Fitting a minibinder to an Oscillospiraceae transcriptional regulator

A helical surface that mixes oily side chains with charged ones poses an awkward problem: a binder must cover the first without stripping water from the second and offering nothing in return. The target here, a predicted transcriptional regulator from Oscillospiraceae, presented such a surface to a 94-residue minibinder. All structures and outcomes below came from model predictions, not from experiments.

Target sequence: MAFYKRIKDLREDSDKTQKEIADYLGTCYQYYAVYEKGKSEISFERAIMLADYYNVSLDYIAERTDNKMGMCPALSKEQSEFLNTYSRLSERDKRLISSLMNEMEQQK

Starting binder, the first lead: SPPLPSPQEMFDFLPGLAALLNAAENIPDQDEQAVLDQFDEKAAQIKQFRDALKDPEQRRRYDELYRELMEIRDDFRRDYREWLRRGGHHHHHN

This is the structural model for those sequences.
């Protein structure tokens, strides 16, 4: 889990050297190079700094999504309508929907 | 026994049910029987989901959910008929 292949790809796509990124992070080139090789764990604060530098989300750096702006692709029209409708239901009717959803998720 | 419904079939069921419940809460501009038929269709689908299951406890929980849906259906029927007795108009102003 200490390998951040995506930060290497972002740097190369930006035509930046490892030294330039190390200078931005306030660390030495040797420590930065170890991060790109996955040999050392990058701190949360430095991950935020890289997200800001490249103008991408933390979720993208952590490989949780392929969308550079995060895990918020537009919801489908159907998903949006369901969530809107669900939010307007009475508490009784919300409970029926949520209970069915829970049973369906636990179905084997 | 019938095969388990696919995840997609189960996922499609919930938005349809939510739409029906929302319509029933707002006394829809639909025929009463058309709404009751939709409730009966959703209830039949819940029974199909139950019938596909082997675990008795999960089957019992689906039976409970079926009964809850039928109570909501009965409440809708009662509310709709009361609305008709009062003159049966949708007023456009709050």
């Amino acid at each position: 889990m200490a390998f951040y292949k995506r930060i290497k790809d972002l740097r190369e796509d930006s035509d930046k050297t490892q030294k330039e990124i190390a200078d931005y992070l306030g660390t030495c080139y040797q420590y930065y190079a170890v991060y790109e090789k996955g040999k050392s764990e990058i701190s949360f604060e430095r991950a935020i700094m890289l997200a800001d530098y490249y103008n991408v989300s933390l979720d993208y750096i952590a490989e949780r999504t392929d969308n550079k702006m995060g895990m918020c692709p537009a919801l489908s029209k159907e998903q949006s309508e369901f969530l809107n409708t669900y939010s307007r239901l009475s508490e009784r009717d919300k409970r029926l929907i949520s209970s069915l959803m829970n049973e369906m998720e636990q179905q084997k | 026994s019938p095969p388990l419904p696919s995840p997609q079939e189960m996922f499609d069921f919930l938005p349809g049910l939510a739409a029906l419940l929302n319509a029933a809460e707002n006394i829809p501009d639909q025929d009463e029987q058309a709404v009751l038929d939709q409730f009966d269709e959703k209830a039949a689908q819940i029974k199909q989901f139950r019938d596909a299951l082997k675990d008795p406890e999960q089957r019992r929980r689906y039976d409970e959910l079926y009964r809850e849906l039928m109570e909501i259906r009965d409440d809708f029927r009662r509310d709709y008929r009361e609305w008709l007795r009062r003159g049966g108009h949708h007023h456009h102003h709050n």

The first trial, Ala18→Arg + Arg61→Gln, ranked far worse than the starting design. Binder Ala18 had rested against target Phe82, and binder Arg61 had formed a salt bridge with target Glu103. No reliable complex emerged, so crowding at the ring and loss of the charge pair were only possible explanations.

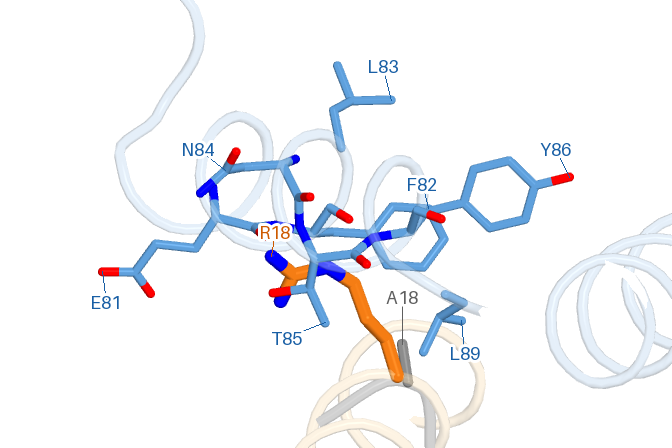
Ala18→Arg overlaid on the earlier pose near target Phe82 and Thr85, with the old side chain gray, the new one orange and target residues blue. These views use one predicted model apiece and draw its polar contacts as dashes; the description keeps to bonds found in a majority of the models.

With Glu25→Gln + Ile46→Asn + Leu53→Met + Ile72→Leu, computed binding went down sharply. Binder Glu25 had hydrogen-bonded to target Ser90, while the other three had touched target Leu100, Gln107 and Arg92, respectively. A polar asparagine may have suited the leucine poorly, but the variant could not be placed with confidence.

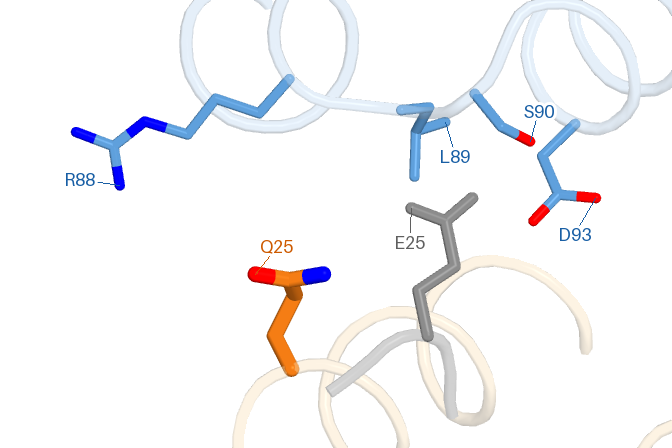
Glu25→Gln overlaid on the earlier pose near target Ser90 and Asp93.

Leu21→His + Glu25→Leu scored far below the current lead. Binder Leu21 had nestled among target Leu89, Asp93 and Ile97. The new arrangement was uncertain, but histidine brought polarity to a largely oily spot, and a leucine side chain could not reproduce the hydrogen bonds to target Ser90.

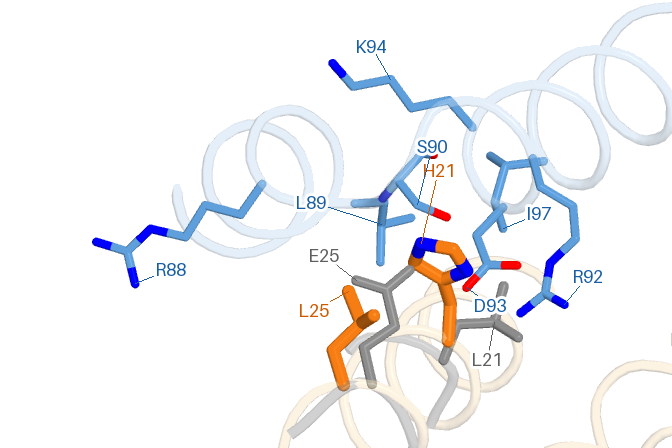
Leu21→His + Glu25→Leu overlaid on the earlier pose near target Leu89, Ser90 and Ile97.

Predicted binding for Met10→Phe + Ala18→Ser + Leu53→Phe + Glu68→Arg was much weaker. Binder Met10 and Leu53 had both met target Gln107, so two rigid rings may have crowded that end, while serine put a hydroxyl where alanine had faced target Phe82. Without a dependable structure, the cause stayed open.

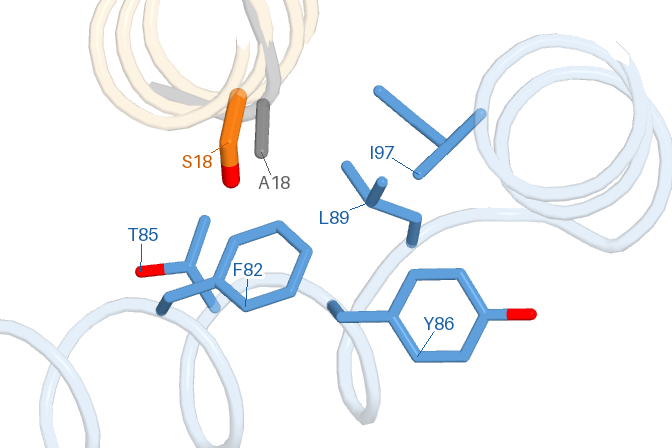
Ala18→Ser overlaid on the earlier pose near target Phe82 and Thr85.

The next trial, Leu17→Phe + Phe49→Tyr, was expected to give a much weaker binder. The original side chains had lain against target Ile97 and Met104, respectively. These nonpolar contacts may have had little tolerance for extra bulk or a hydroxyl, although no trustworthy pose was available to check.

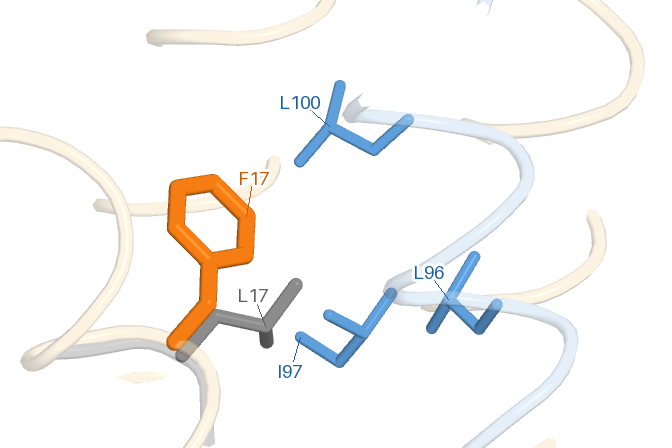
Leu17→Phe beside target Leu96, Ile97 and Leu100.

Leu21→Asn + Tyr62→Asn ranked far worse. Small amides replaced both the leucine between target Leu89 and Ile97 and the ring against target Glu103. Lost nonpolar surface was a plausible cause, though the new contacts were unresolved.

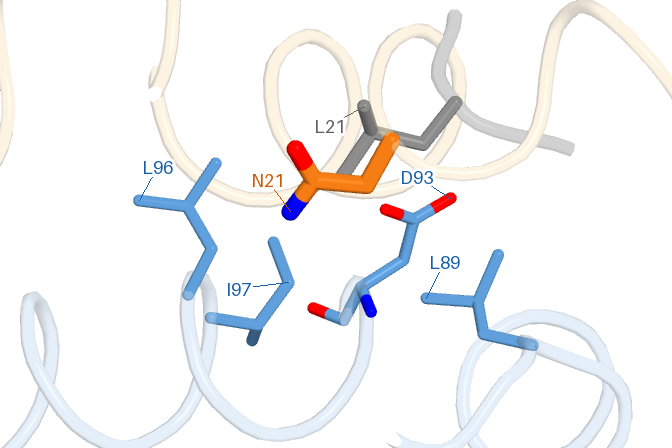
Leu21→Asn overlaid on the earlier pose near target Leu89, Asp93 and Ile97.

Met10→Ile + Glu68→Gln left computed binding about the same. Isoleucine kept methionine's contact with target Met104 but no longer reached target Gln107, and binder position 68 only grazed target Leu96 either way. The starting design remained the current lead.

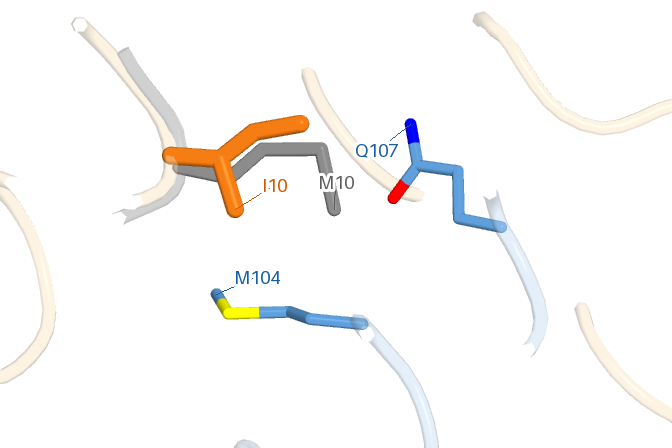
Met10→Ile beside target Met104 and Gln107.

After Ala19→Asp + Leu21→Lys, predicted binding was far weaker. Binder Ala19 had hardly reached target Thr85, whereas lysine placed a charge where leucine had covered target Leu89 and Ile97. No variant replacing binder Leu21 gave a credible complex, suggesting a need for hydrophobic packing there, although each carried a second substitution.

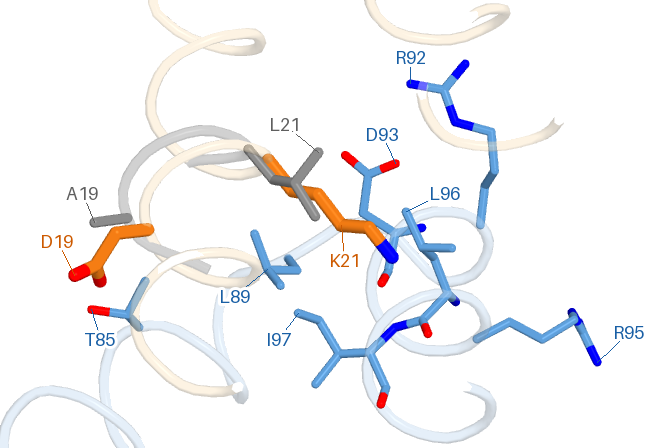
Ala19→Asp + Leu21→Lys overlaid on the earlier pose near target Thr85, Leu89 and Ile97.

Asn22→Asp + Glu68→Gln scored above the current lead and replaced it. Aspartate, similar in shape to asparagine but negatively charged, stayed against target Thr85 and added a salt bridge to target Arg88. Binder Gln68 remained peripheral, making the bridge a plausible but unproven explanation. Both substitutions were carried forward.

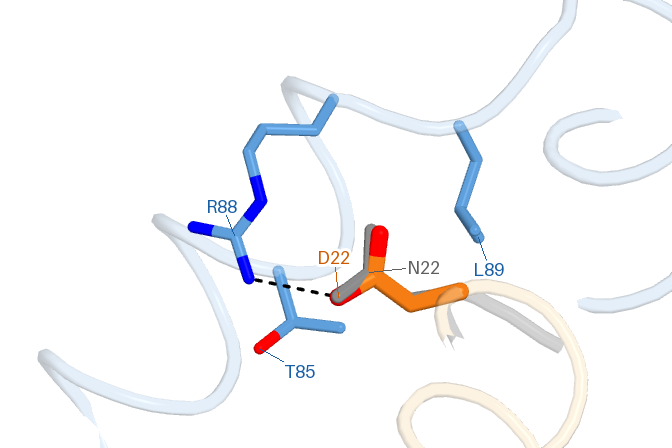
Asn22→Asp beside target Thr85, Arg88 and Leu89.

With Ala18→Val + Ile46→Leu + Arg61→Lys + Gln68→Trp, computed binding went down. Valine added contacts with target Thr85 and Ile97, and tryptophan lay against target Arg95 and Leu96. However, lysine lacked the salt bridge to target Glu103, binder Leu46 only skimmed target Leu100, and binder Phe13 and Leu69 lost their packing. The local gains apparently did not repay these losses.

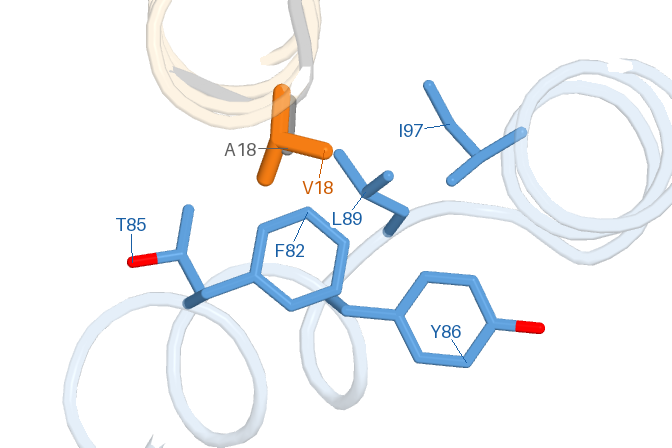
Ala18→Val beside target Phe82, Thr85 and Ile97.

Pro15→Thr + Glu25→Met + Arg61→Glu + Leu65→Val ranked about level with the current lead and was not kept. Methionine gave up the hydrogen bonds to target Ser90 but removed a negative charge near target Asp93. Binder Glu61 faced target Glu103 with a like charge, while binder Phe11 gained contacts with target Glu78, Gln79 and Phe82. Gains and losses may have cancelled.

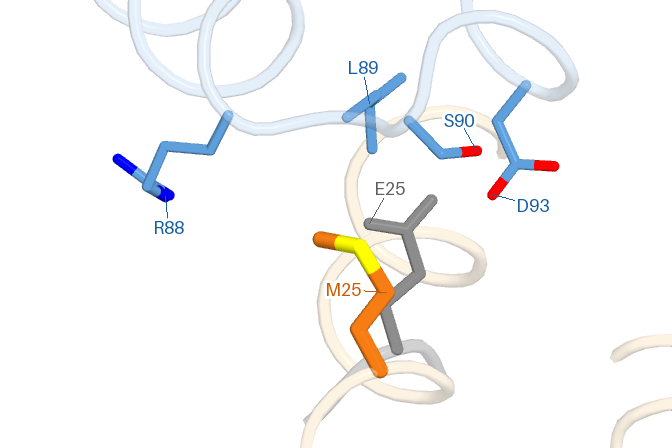
Glu25→Met beside target Leu89, Ser90 and Asp93.

Leu4→Tyr + Asp22→Thr + Leu69→Met + Ile72→Ser scored far below the current lead. The trial removed the charge paired with target Arg88 and altered the side chains resting on target Leu96 and Arg92. Serine offered much less packing surface than isoleucine, but the modelled complex was too uncertain to identify a cause.

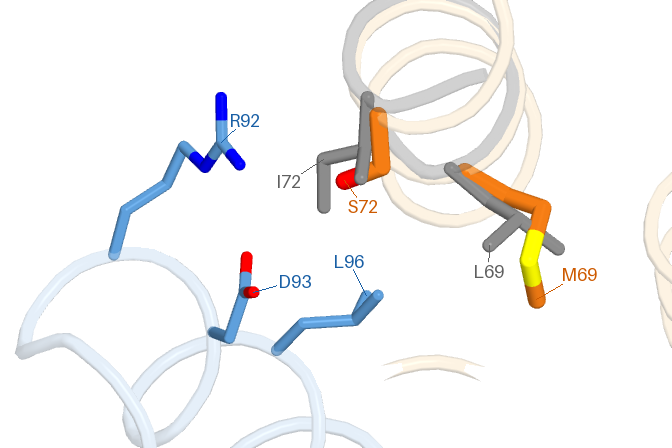
Leu69→Met + Ile72→Ser overlaid on the earlier pose near target Arg92 and Leu96.

Met10→Asn + Tyr62→Arg was expected to be a weaker binder. Arginine gained a salt bridge to target Glu103, but asparagine lost methionine's contact with target Gln107. Elsewhere, binder Ile46 left target Leu100, binder Leu65 left target Ser99, and binder Gln58 lost a hydrogen bond to the target backbone. The added charge pair seemed insufficient compensation.

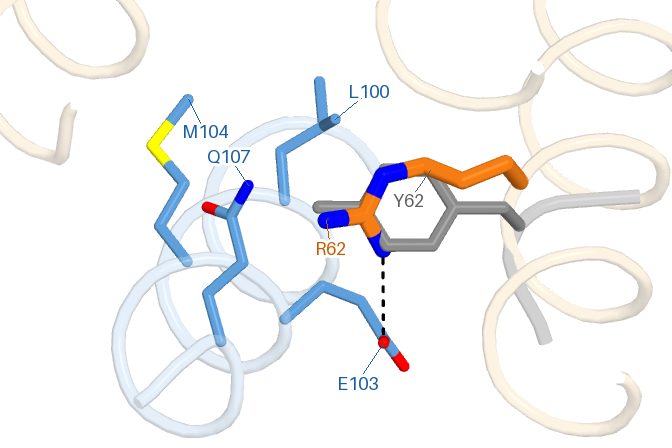
Tyr62→Arg beside target Glu103, Met104 and Gln107.

With Pro15→Leu + Ile46→Leu, computed binding went up, and this variant became the current lead. Binder Leu15 covered target Glu81 as well as Phe82, while binder Leu46 kept the contact with target Leu100. Binder Phe11 also settled against target Glu78 and Gln79, and binder Leu4 against target Gln107. Replacing proline may have relaxed the first helix while extending its reach, although neither substitution was tested alone.

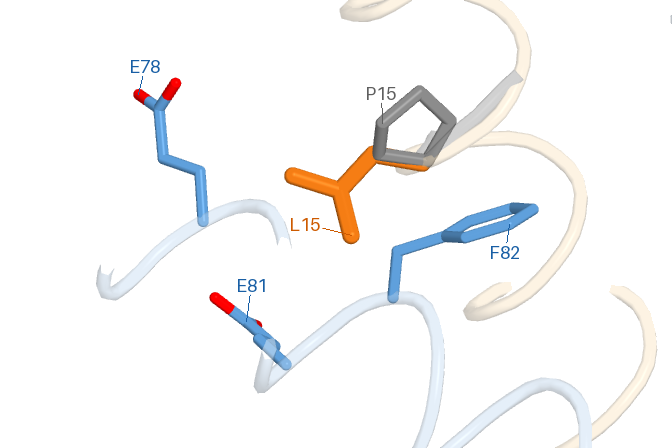
Pro15→Leu beside target Glu78, Glu81 and Phe82.

Met10→Asn + Ala19→Arg + Glu25→Gln + Tyr62→Arg made predicted binding stronger, and all four entered the current lead. Binder Arg19 formed a salt bridge with target Glu81. Neutral binder Gln25 hydrogen-bonded to the backbone of target Arg88 and Ser90, without glutamate's repulsion from target Asp93. Binder Arg62 bonded to the backbone of target Glu103 as binder Gln58 let go, and binder Asn10 stayed on target Met104. The substitutions at 10 and 62 had ranked worse as a pair, hinting that those at 19 and 25 helped, though the lead had also changed in between.

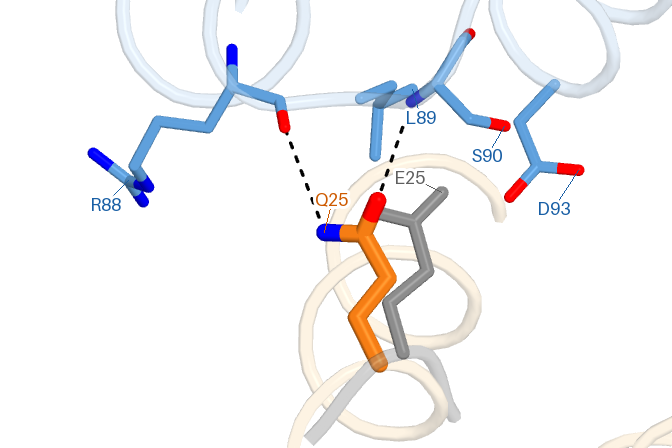
Glu25→Gln beside target Arg88, Ser90 and Asp93.

Phe13→Trp + Asp22→Ala made little difference to computed binding and was set aside. The larger ring reached target Leu100 in addition to Met104, while alanine gave up the bridge to target Arg88. Extra packing may have offset the missing charge pair.

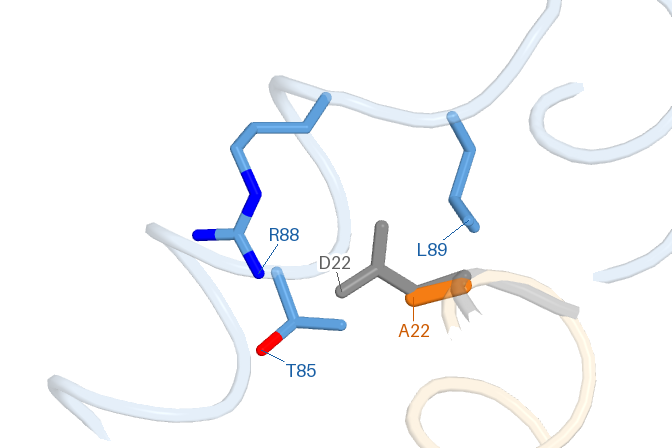
Asp22→Ala beside target Thr85, Arg88 and Leu89.

Leu14→Tyr + Arg62→Lys ranked worse. Tyrosine touched target Leu100, Met101 and Met104, as leucine had, but brought a hydroxyl to that oily patch. Lysine left target Glu103 to hydrogen-bond with target Gln107, which lost its bond to the backbone of binder Pro5. Either substitution could have been responsible.

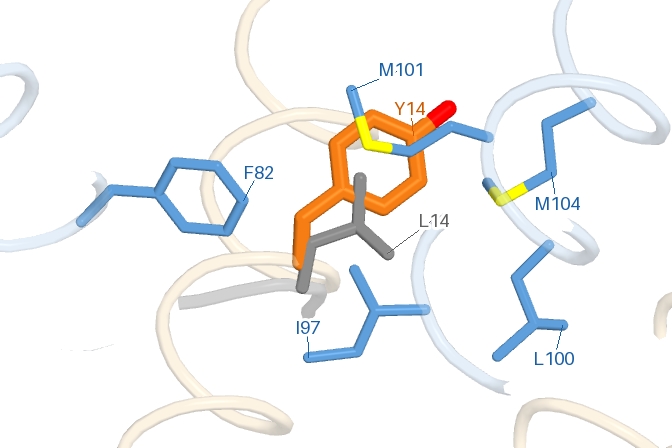
Leu14→Tyr beside target Leu100, Met101 and Met104.

For Asp22→Asn + Asp75→Tyr, predicted binding was essentially unchanged, and the current lead stayed. The salt bridges to target Arg88 and Arg92 disappeared, while binder Gln25 gained contact with target Leu89. The contacts did not readily explain why so little changed.

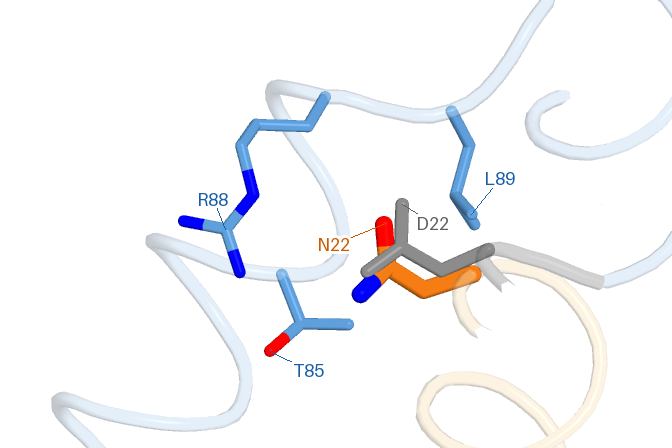
Asp22→Asn beside target Thr85, Arg88 and Leu89.

The best design overall carried Met10→Asn + Pro15→Leu + Ala19→Arg + Asn22→Asp + Glu25→Gln + Ile46→Leu + Tyr62→Arg + Glu68→Gln. It ranked far better than the start, with a confidently predicted interface.

Final sequence: SPPLPSPQENFDFLLGLARLLDAAQNIPDQDEQAVLDQFDEKAAQLKQFRDALKDPEQRRRRDELYRQLMEIRDDFRRDYREWLRRGGHHHHHN

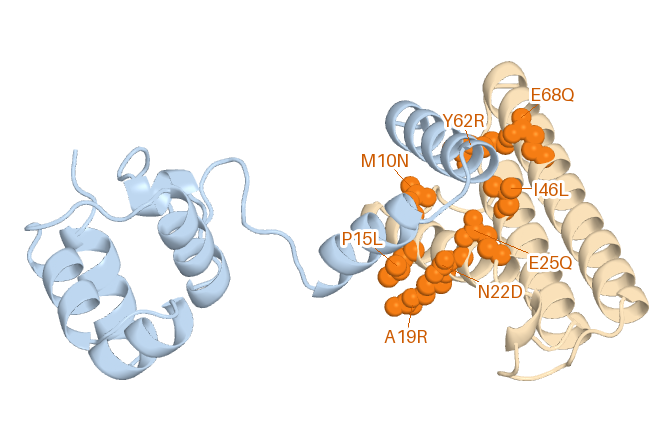
The final complex, with the target pale blue, the binder pale orange and side chains that differ from the start as orange spheres.

The predictions favored a hydrophobic center supplied mainly by the binder's first helix: Leu14, Leu17 and Leu21 against target Leu89, Ile97, Leu100 and Met101, with Phe11, Leu15 and a small Ala18 around target Phe82. Binder Phe13 and Phe49 covered target Met104, and binder Leu65 and Leu69 covered target Leu96.

At the rim, they favored complementary polar groups: binder Arg19 opposite target Glu81, a neutral amide at binder position 25 beside the target's loop backbone, and binder Arg61 and Arg62 at target Glu103. Binder Asp22 and Asp75 suited target Arg88 and Arg92, although those bridges appeared dispensable. Since substitutions always came in groups, the warnings were tentative: avoid polar or charged side chains at binder position 21, anything larger than alanine at 18, and aromatic rings at 14 or 17, and distrust new contacts that come at the cost of existing packing.